Target: Peptidase S24/S26A/S26B/S26C domain-containing protein from an unclassified Sphingomonas.

Target sequence: MVEIQQIDLAYGMGGMFTDVPIDIDVLKFPKMWVQSITYSPPALLTWARGRGDSMVPTIHDGDVILLDRSQTRVTEQDAIWAFTVGDLGSIKRLRVKGDRYVILSDNPAVPDDEEHQDFVRIVGRVIFVGAKK

Starting minibinder sequence: RLYTFRYKNPNFEEIMDEHADELDEAFELYLELGGDPNDPEIAEAIVAEIMERMGISEDEARDQYEFIATFAKNLQ

Predicted structure:
Amino acid sequence: MVEIQQIDLAYGMGGMFTDVPIDIDVLKFPKMWVQSITYSPPALLTWARGRGDSMVPTIHDGDVILLDRSQTRVTEQDAIWAFTVGDLGSIKRLRVKGDRYVILSDNPAVPDDEEHQDFVRIVGRVIFVGAKK
Amino acid sequence: RLYTFRYKNPNFEEIMDEHADELDEAFELYLELGGDPNDPEIAEAIVAEIMERMGISEDEARDQYEFIATFAKNLQ
Repeated sequence: MVEIQQIDLAYGMGGMFTDVPIDIDVLKFPKMWVQSITYSPPALLTWARGRGDSMVPTIHDGDVILLDRSQTRVTEQDAIWAFTVGDLGSIKRLRVKGDRYVILSDNPAVPDDEEHQDFVRIVGRVIFVGAKK
Repeated sequence: RLYTFRYKNPNFEEIMDEHADELDEAFELYLELGGDPNDPEIAEAIVAEIMERMGISEDEARDQYEFIATFAKNLQ
């Protein structure tokens, strides 16, 4: 088995970039399961839960997600990233457009957004979603 | 690449936390025996081995197998 950090996205992502302490629990995971998903070290993986409906149908409220913090550069257009803008954390698709990110929600009711890359701090890439059948 | 795992229990991460070592052992058996999520005959053999080697009930072994097979199917 391996131990993987678990955080509350609403409060945890900002603390990952500052000296302010955050509460971090760990969860035990089957080692072979993690190795089937990624080669990243378990210390660079983070479990969290999706919040809201902006990423439906891909991620629903309460879905379990796995972040890979070893991936912090957008090397694939339209992948799903965890990032902060100021103190606010978000899970969205990012597309590189010059010196800006286009911020895309999978829910068509949520309008696209844009932000200068300098104001976006990428936490990691969403590599796994666990949802109710 | 985004992997999606759909499971009947939305708190499956608690199942993983509680049973991480058992799931590793069961997954090892699954791979050793040539597990295939689309082959019901091999499923029964693997469930039987999980029951025998891990000393658990049929219901528990079937739950572990279903969890493992569902995960393996999403990796394909």

All structures and effects on binding described here are computed predictions, presumably reasonable but not measured.

## Variant 1: A20V

With A20V, predicted binding to the target drops. The binder's Ala20, in helix 1, sits against target Met1, Lys28, Phe29 and Pro30. Valine keeps these neighbours, but binder Asp17 loses its backbone hydrogen bond with target Lys28, and binder Asp21 and Pro10 also lose contacts. The branched side chain may be prying the helix away. The starting sequence remains the working design.

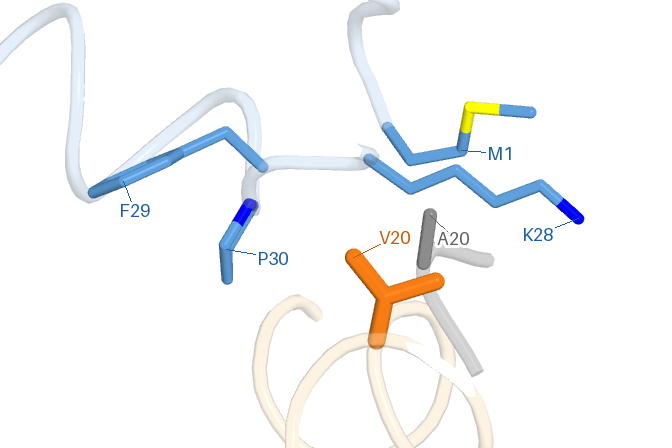
A20V, with the old side chain in gray, the new one in orange, and target Met1, Lys28, Phe29 and Pro30 in blue. Here and below, any dashes link polar atoms that lie close in one sampled model; only those that persist from model to model count as bonds in the text.

## Variant 2: D24W

If the binder takes on D24W, its engagement with the target is expected to be severely impaired. Asp24, in binder helix 1, hydrogen-bonds to the backbone of target Met1, Lys31 and Met32. The last two begin a helix, where exposed amide groups typically welcome a small, negatively charged acceptor. Tryptophan cannot fill that role, which may be why the variant has no reliable placement on the target. Asp24 stays.

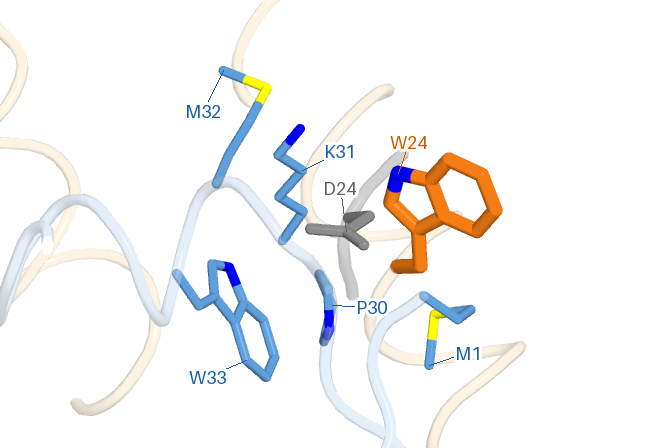
D24W beside target Met1, Pro30, Lys31, Met32 and Trp33.

## Variant 3: E13D

Should E13D be made, recognition of the target is predicted to deteriorate sharply. Glu13, in binder helix 1, forms a salt bridge with target Arg49 and rests against target Val64. Aspartate keeps the charge but is one methylene shorter, and the binding mode becomes uncertain. Reach or nonpolar surface therefore seems to matter here. The substitution is dropped.

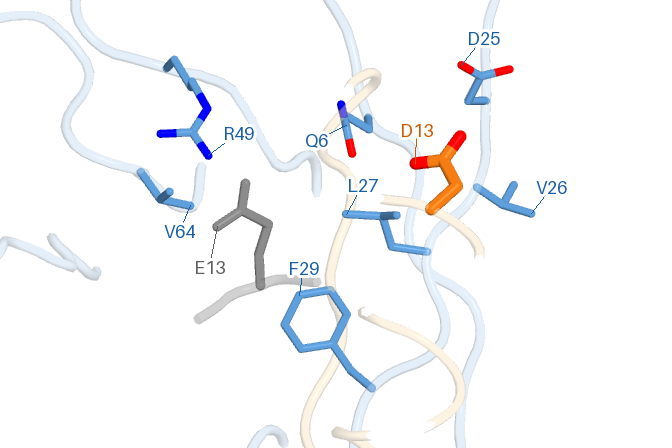
E13D laid onto the earlier design's pose, near target residues including Phe29, Arg49 and Val64.

## Variant 4: E13Q/D24N

When E13Q/D24N is introduced into the working design, predicted binding declines steeply. Both helix 1 acids become neutral amides of similar size, and the binder no longer finds a dependable position. Glutamine cannot form the salt bridge with target Arg49, and asparagine is probably a poorer partner for the backbone of target Lys31 and Met32. Either change, or both, could be responsible. Neither is kept.

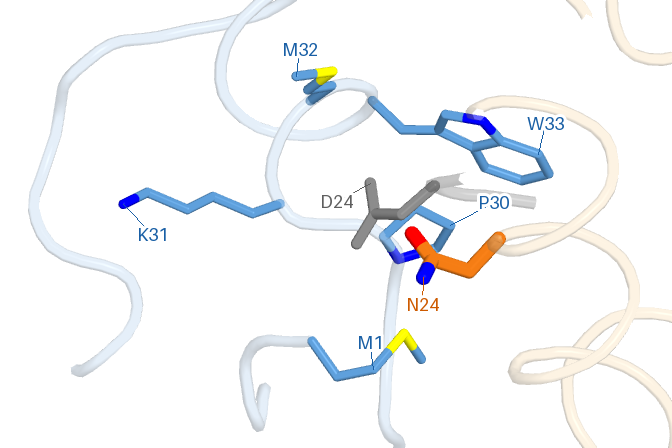
D24N beside target Met1, Pro30, Lys31, Met32 and Trp33.

## Variant 5: Y7E

Relative to the working design, Y7E reduces predicted binding. Tyr7 lies in the binder's strand and pairs through its backbone with target Ala131 and Lys133. With glutamate, the modelled arrangement is too uncertain to assign contacts. Glutamate favors strand structure less than tyrosine does, so it may undermine the pairing even though it has the same backbone atoms. Tyr7 is retained.

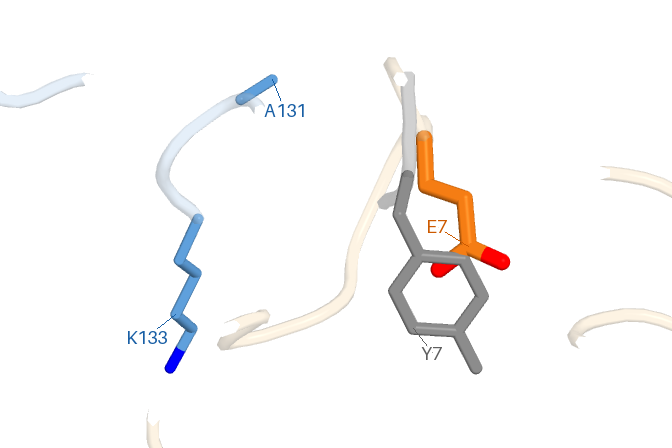
Y7E alongside target Ala131 and Lys133.

## Variant 6: F5Q

Given F5Q, predicted binding rises substantially. Like phenylalanine, glutamine at this binder strand position lies against target Phe128 and makes backbone hydrogen bonds with target Val129 and Ala131. The differences appear elsewhere: binder Tyr7 gains packing against target Gly130 and Ala131, and binder Phe67 reaches target Phe128, while binder Leu2, Pro10 and Phe12 give up some contact. The interface seems to resettle, though these exchanges do not clearly explain so large a gain. F5Q enters the working design.

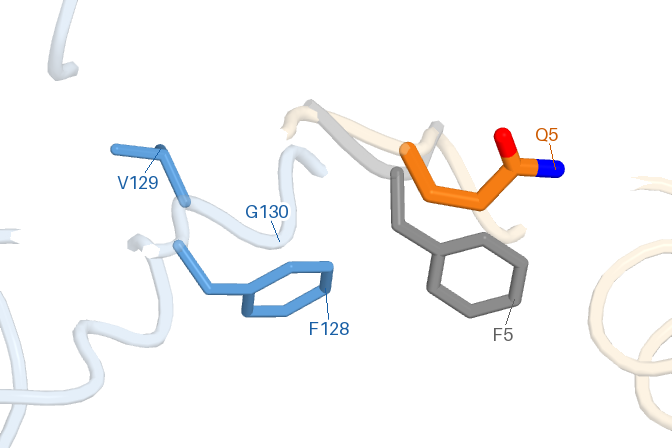
F5Q alongside target Phe128, Val129 and Gly130.

## Variant 7: L75F

If the binder takes on L75F, its engagement is predicted to be badly impaired. In the working design, Leu75 of helix 3 nestles against Met32, Gln35 and Ser36 on a target helix. Phenylalanine is also hydrophobic, but its larger, rigid ring may not fit there. The variant cannot be placed with confidence, so crowding remains a guess. Leu75 stays.

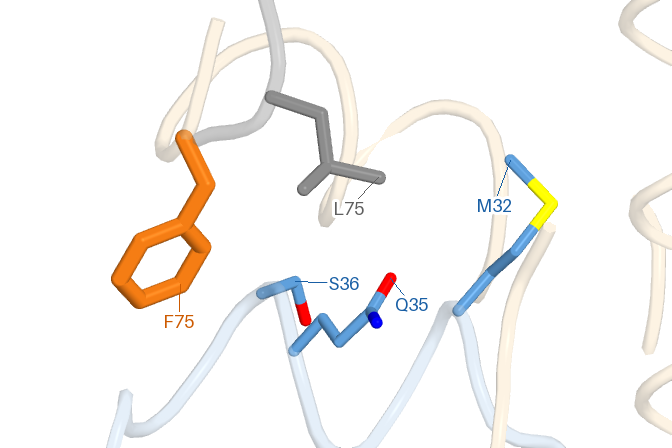
L75F laid onto the earlier design's pose, with target Met32, Gln35 and Ser36.

## Variant 8: E13F/Q64F

Should E13F/Q64F be made, recognition of the target is expected to improve. Binder position 13 surrenders its salt bridge with target Arg49, and the new ring lies across a nonpolar patch formed by target Phe29, Val64, Phe128 and Gly130. Binder position 64, in helix 3, makes no consistent contact with the target before or after. Elsewhere, target Pro30 gains binder Phe27 as a neighbour and loses binder Ala20, while binder Phe67 and Leu75 shed some packing.

Covering the patch plausibly outweighs the lost ion pair, although an indirect contribution from Q64F cannot be excluded. Both substitutions are carried forward.

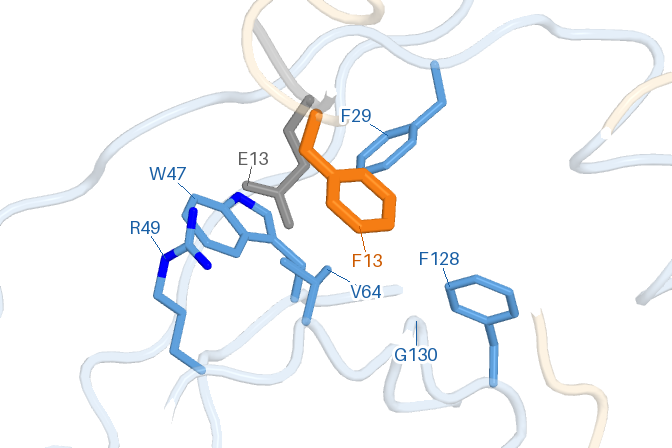
E13F among target Phe29, Trp47, Arg49, Val64, Phe128 and Gly130.

## Variant 9: A20L

When A20L is introduced, modelled binding declines markedly. Leucine reaches target Pro30 but leaves target Met1. Along the same binder helix, Asp21 and Asp24 lose their hydrogen bonds to the Met1 backbone, and Asp17 separates from target Leu27. Together with A20V, this suggests that position 20 must be small for its neighbours to reach their partners. Ala20 is retained.

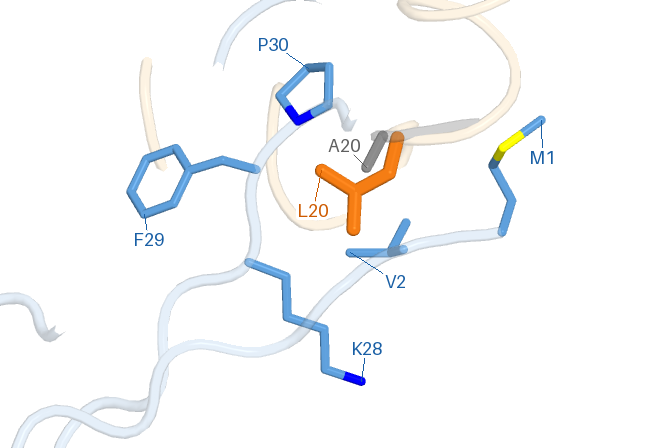
A20L beside target Met1, Val2, Lys28, Phe29 and Pro30.

## Variant 10: K8R/F13Y

The K8R/F13Y variant does essentially nothing to predicted binding. Arginine at binder loop position 8 keeps lysine's charge and its contact with target Lys133. Binder Tyr13 still covers target Phe29, Val64 and Gly130, though no longer Phe128, and binder Arg6 and Leu75 pick up contacts with target Ala131 and Gln35, respectively. Either aromatic ring appears acceptable on this patch, at least in this pairing. The working design is unchanged.

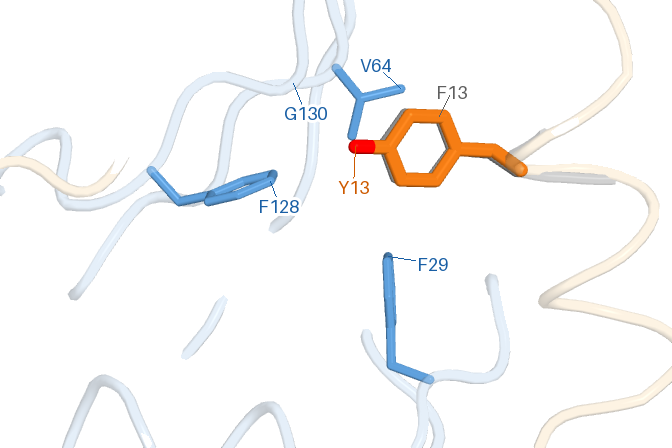
F13Y among target Phe29, Val64, Phe128 and Gly130.

## Variant 11: P10A

With P10A, predicted binding stays level. Pro10, in the loop between the binder's strand and helix 1, only grazes target Lys132, whereas alanine settles against it. Neither that closer contact nor proline's rigidity seems to count for much. Pro10 stays.

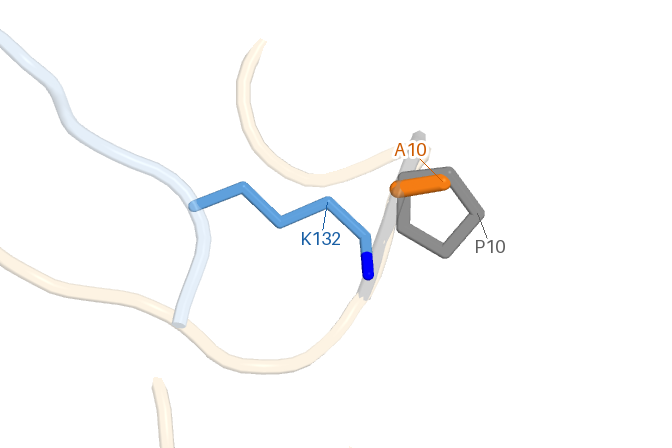
P10A next to target Lys132.

## Variant 12: Q5F

If the binder takes on Q5F, its engagement with the target is predicted to be enhanced. The restored phenylalanine keeps the contact with target Phe128 and the backbone pairing with target Val129 and Ala131, and binder Pro10 regains its contact with target Lys132.

The opposite substitution was favored in variant 6, before the binder had Phe13 and Phe64. Since Phe13 also touches target Phe128, the preference at position 5 may depend on its surroundings, though the contacts do not settle this. Phe5 returns to the working design.

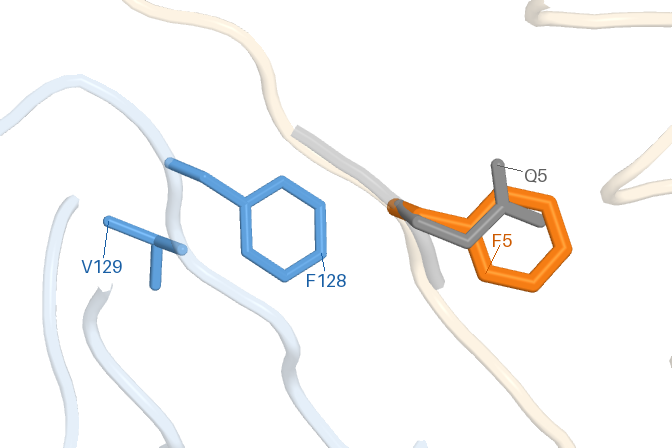
Q5F alongside target Phe128 and Val129.

## Variant 13: F5Y/D24I

Should F5Y/D24I be made, predicted recognition deteriorates greatly. Binder Tyr5 preserves the strand contacts of phenylalanine. Binder Ile24, however, has no side-chain acceptor for the backbone of target Met1, Lys31 and Met32, and instead lies against target Ile4 and Gln6. Binder Ala20 also parts from target Met1 and Phe29, suggesting that helix 1 has shifted. D24I is the likelier cause, although it is not tested alone. Both substitutions are dropped.

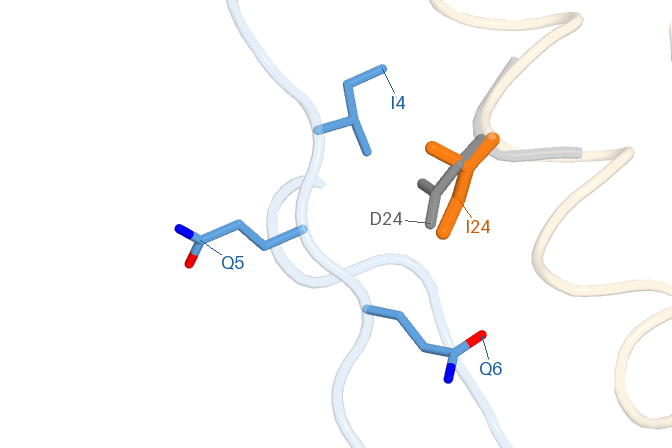
D24I with the old binder laid onto the new pose, near target Ile4, Gln5 and Gln6.

## Variant 14: D21S

When D21S is introduced into the working design, computed binding holds steady. Asp21, in binder helix 1, touches target Met1 and hydrogen-bonds to its backbone, while the shorter serine scarcely reaches it. A bond to a chain end, which is often mobile and exposed to water, may be worth little. Asp21 is kept.

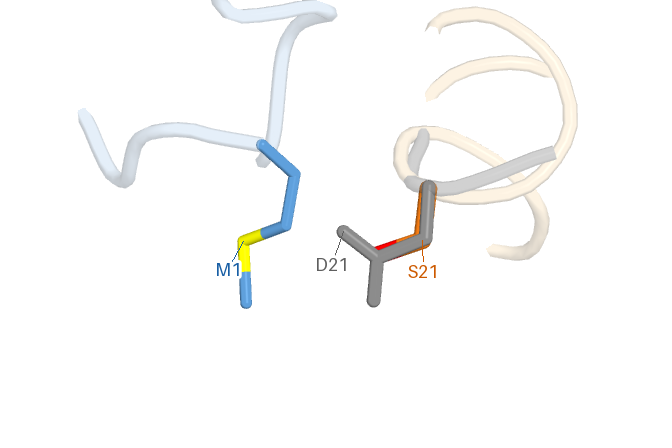
D21S next to target Met1.

## Variant 15: F27L/F71A

Relative to the working design, F27L/F71A makes essentially no difference to predicted binding. In binder helix 1, Phe27 contacts target Pro30, Met32 and Trp33, and leucine retains only Met32. In binder helix 3, Phe71 contacts target Trp33, Ile37 and Phe128, and alanine retains only Trp33. Binder Phe13, Asn74 and Leu75 also lose contacts, but Leu2, Met16 and Ala20 gain some, which may compensate. This hydrophobic region appears to tolerate smaller side chains. Neither substitution is adopted.

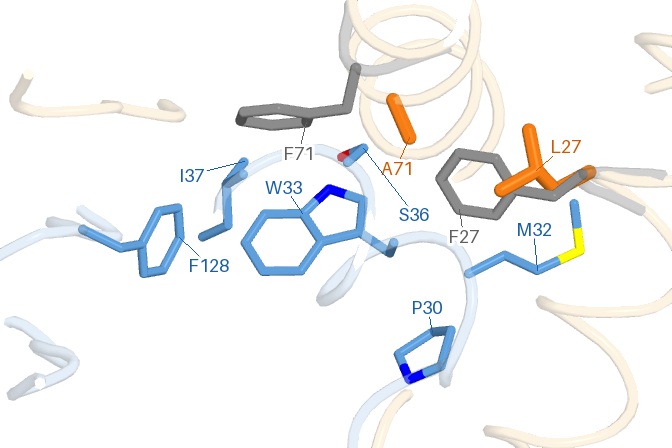
F27L/F71A around target Pro30, Met32, Trp33, Ser36, Ile37 and Phe128.

## Variant 16: L2F/M16R

Given L2F/M16R, predicted binding drops sharply. Just ahead of the binder's strand, Leu2 touches target Val126, Ile127 and Phe128; phenylalanine leaves Phe128 and adds target Thr58, Ile80 and Val129. In binder helix 1, Arg16 lies against target Phe29 and Pro30 as methionine does, while binder Phe27 loses touch with Pro30. Holding a charge against these nonpolar residues could be costly, but the repositioned side chain at position 2 may also contribute. Leu2 and Met16 stay.

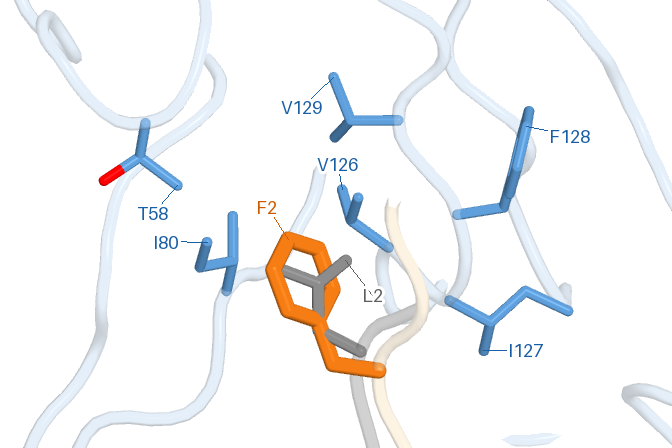
L2F among target Thr58, Ile80, Val126, Ile127, Phe128 and Val129.

## Variant 17: E66M

If the binder takes on E66M, its engagement is expected to be preserved. Glu66, in binder helix 3, forms a salt bridge with target Lys133, whereas methionine finds no lasting partner on the target. The ion pair probably adds little, as is common where water competes for surface charges. Glu66 is retained.

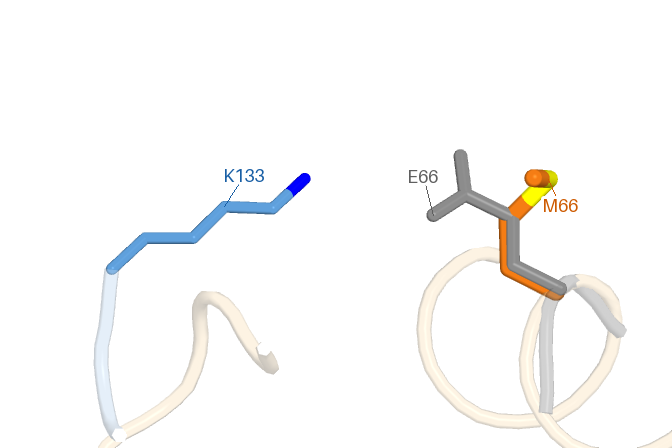
E66M near target Lys133.

## Final design

The best design overall is variant 12. With position 5 back to phenylalanine, it differs from the start only by E13F/Q64F. It is predicted to bind far better than the start, and its interface is modelled with confidence.

Final sequence: RLYTFRYKNPNFFEIMDEHADELDEAFELYLELGGDPNDPEIAEAIVAEIMERMGISEDEARDFYEFIATFAKNLQ

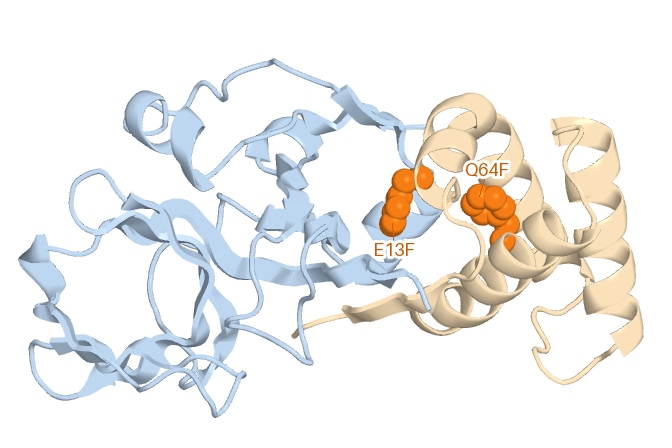
The final complex, with the target in pale blue, the binder in pale orange, and the E13F/Q64F side chains as orange spheres.

## What this target wants from a binder

The predictions favor a binder strand whose positions 3, 5 and 7 pair with the target backbone from Ile127 to Lys133. Tyrosine is preferred to glutamate at position 7. Position 5 takes glutamine or phenylalanine depending on context, with phenylalanine ahead once E13F/Q64F is present.

Along binder helix 1, they favor an aromatic ring at position 13 over target Phe29, Val64 and Gly130, although that gain was seen only together with Q64F. Position 20 does best as a small alanine. Position 24 does best as aspartate, bonding to the backbone at the start of the target helix; every variant that replaces it fares far worse. Methionine at binder position 16 and leucines at 2 and 75 supply nonpolar packing worth keeping.

The changes to avoid are added bulk at binder positions 20 and 75, loss of Asp24, a short acid at 13, and the L2F/M16R pair. There appears to be more freedom at binder positions 8, 10, 21 and 66, and in shrinking 27 and 71 together, where the substitutions tried leave predicted binding about the same.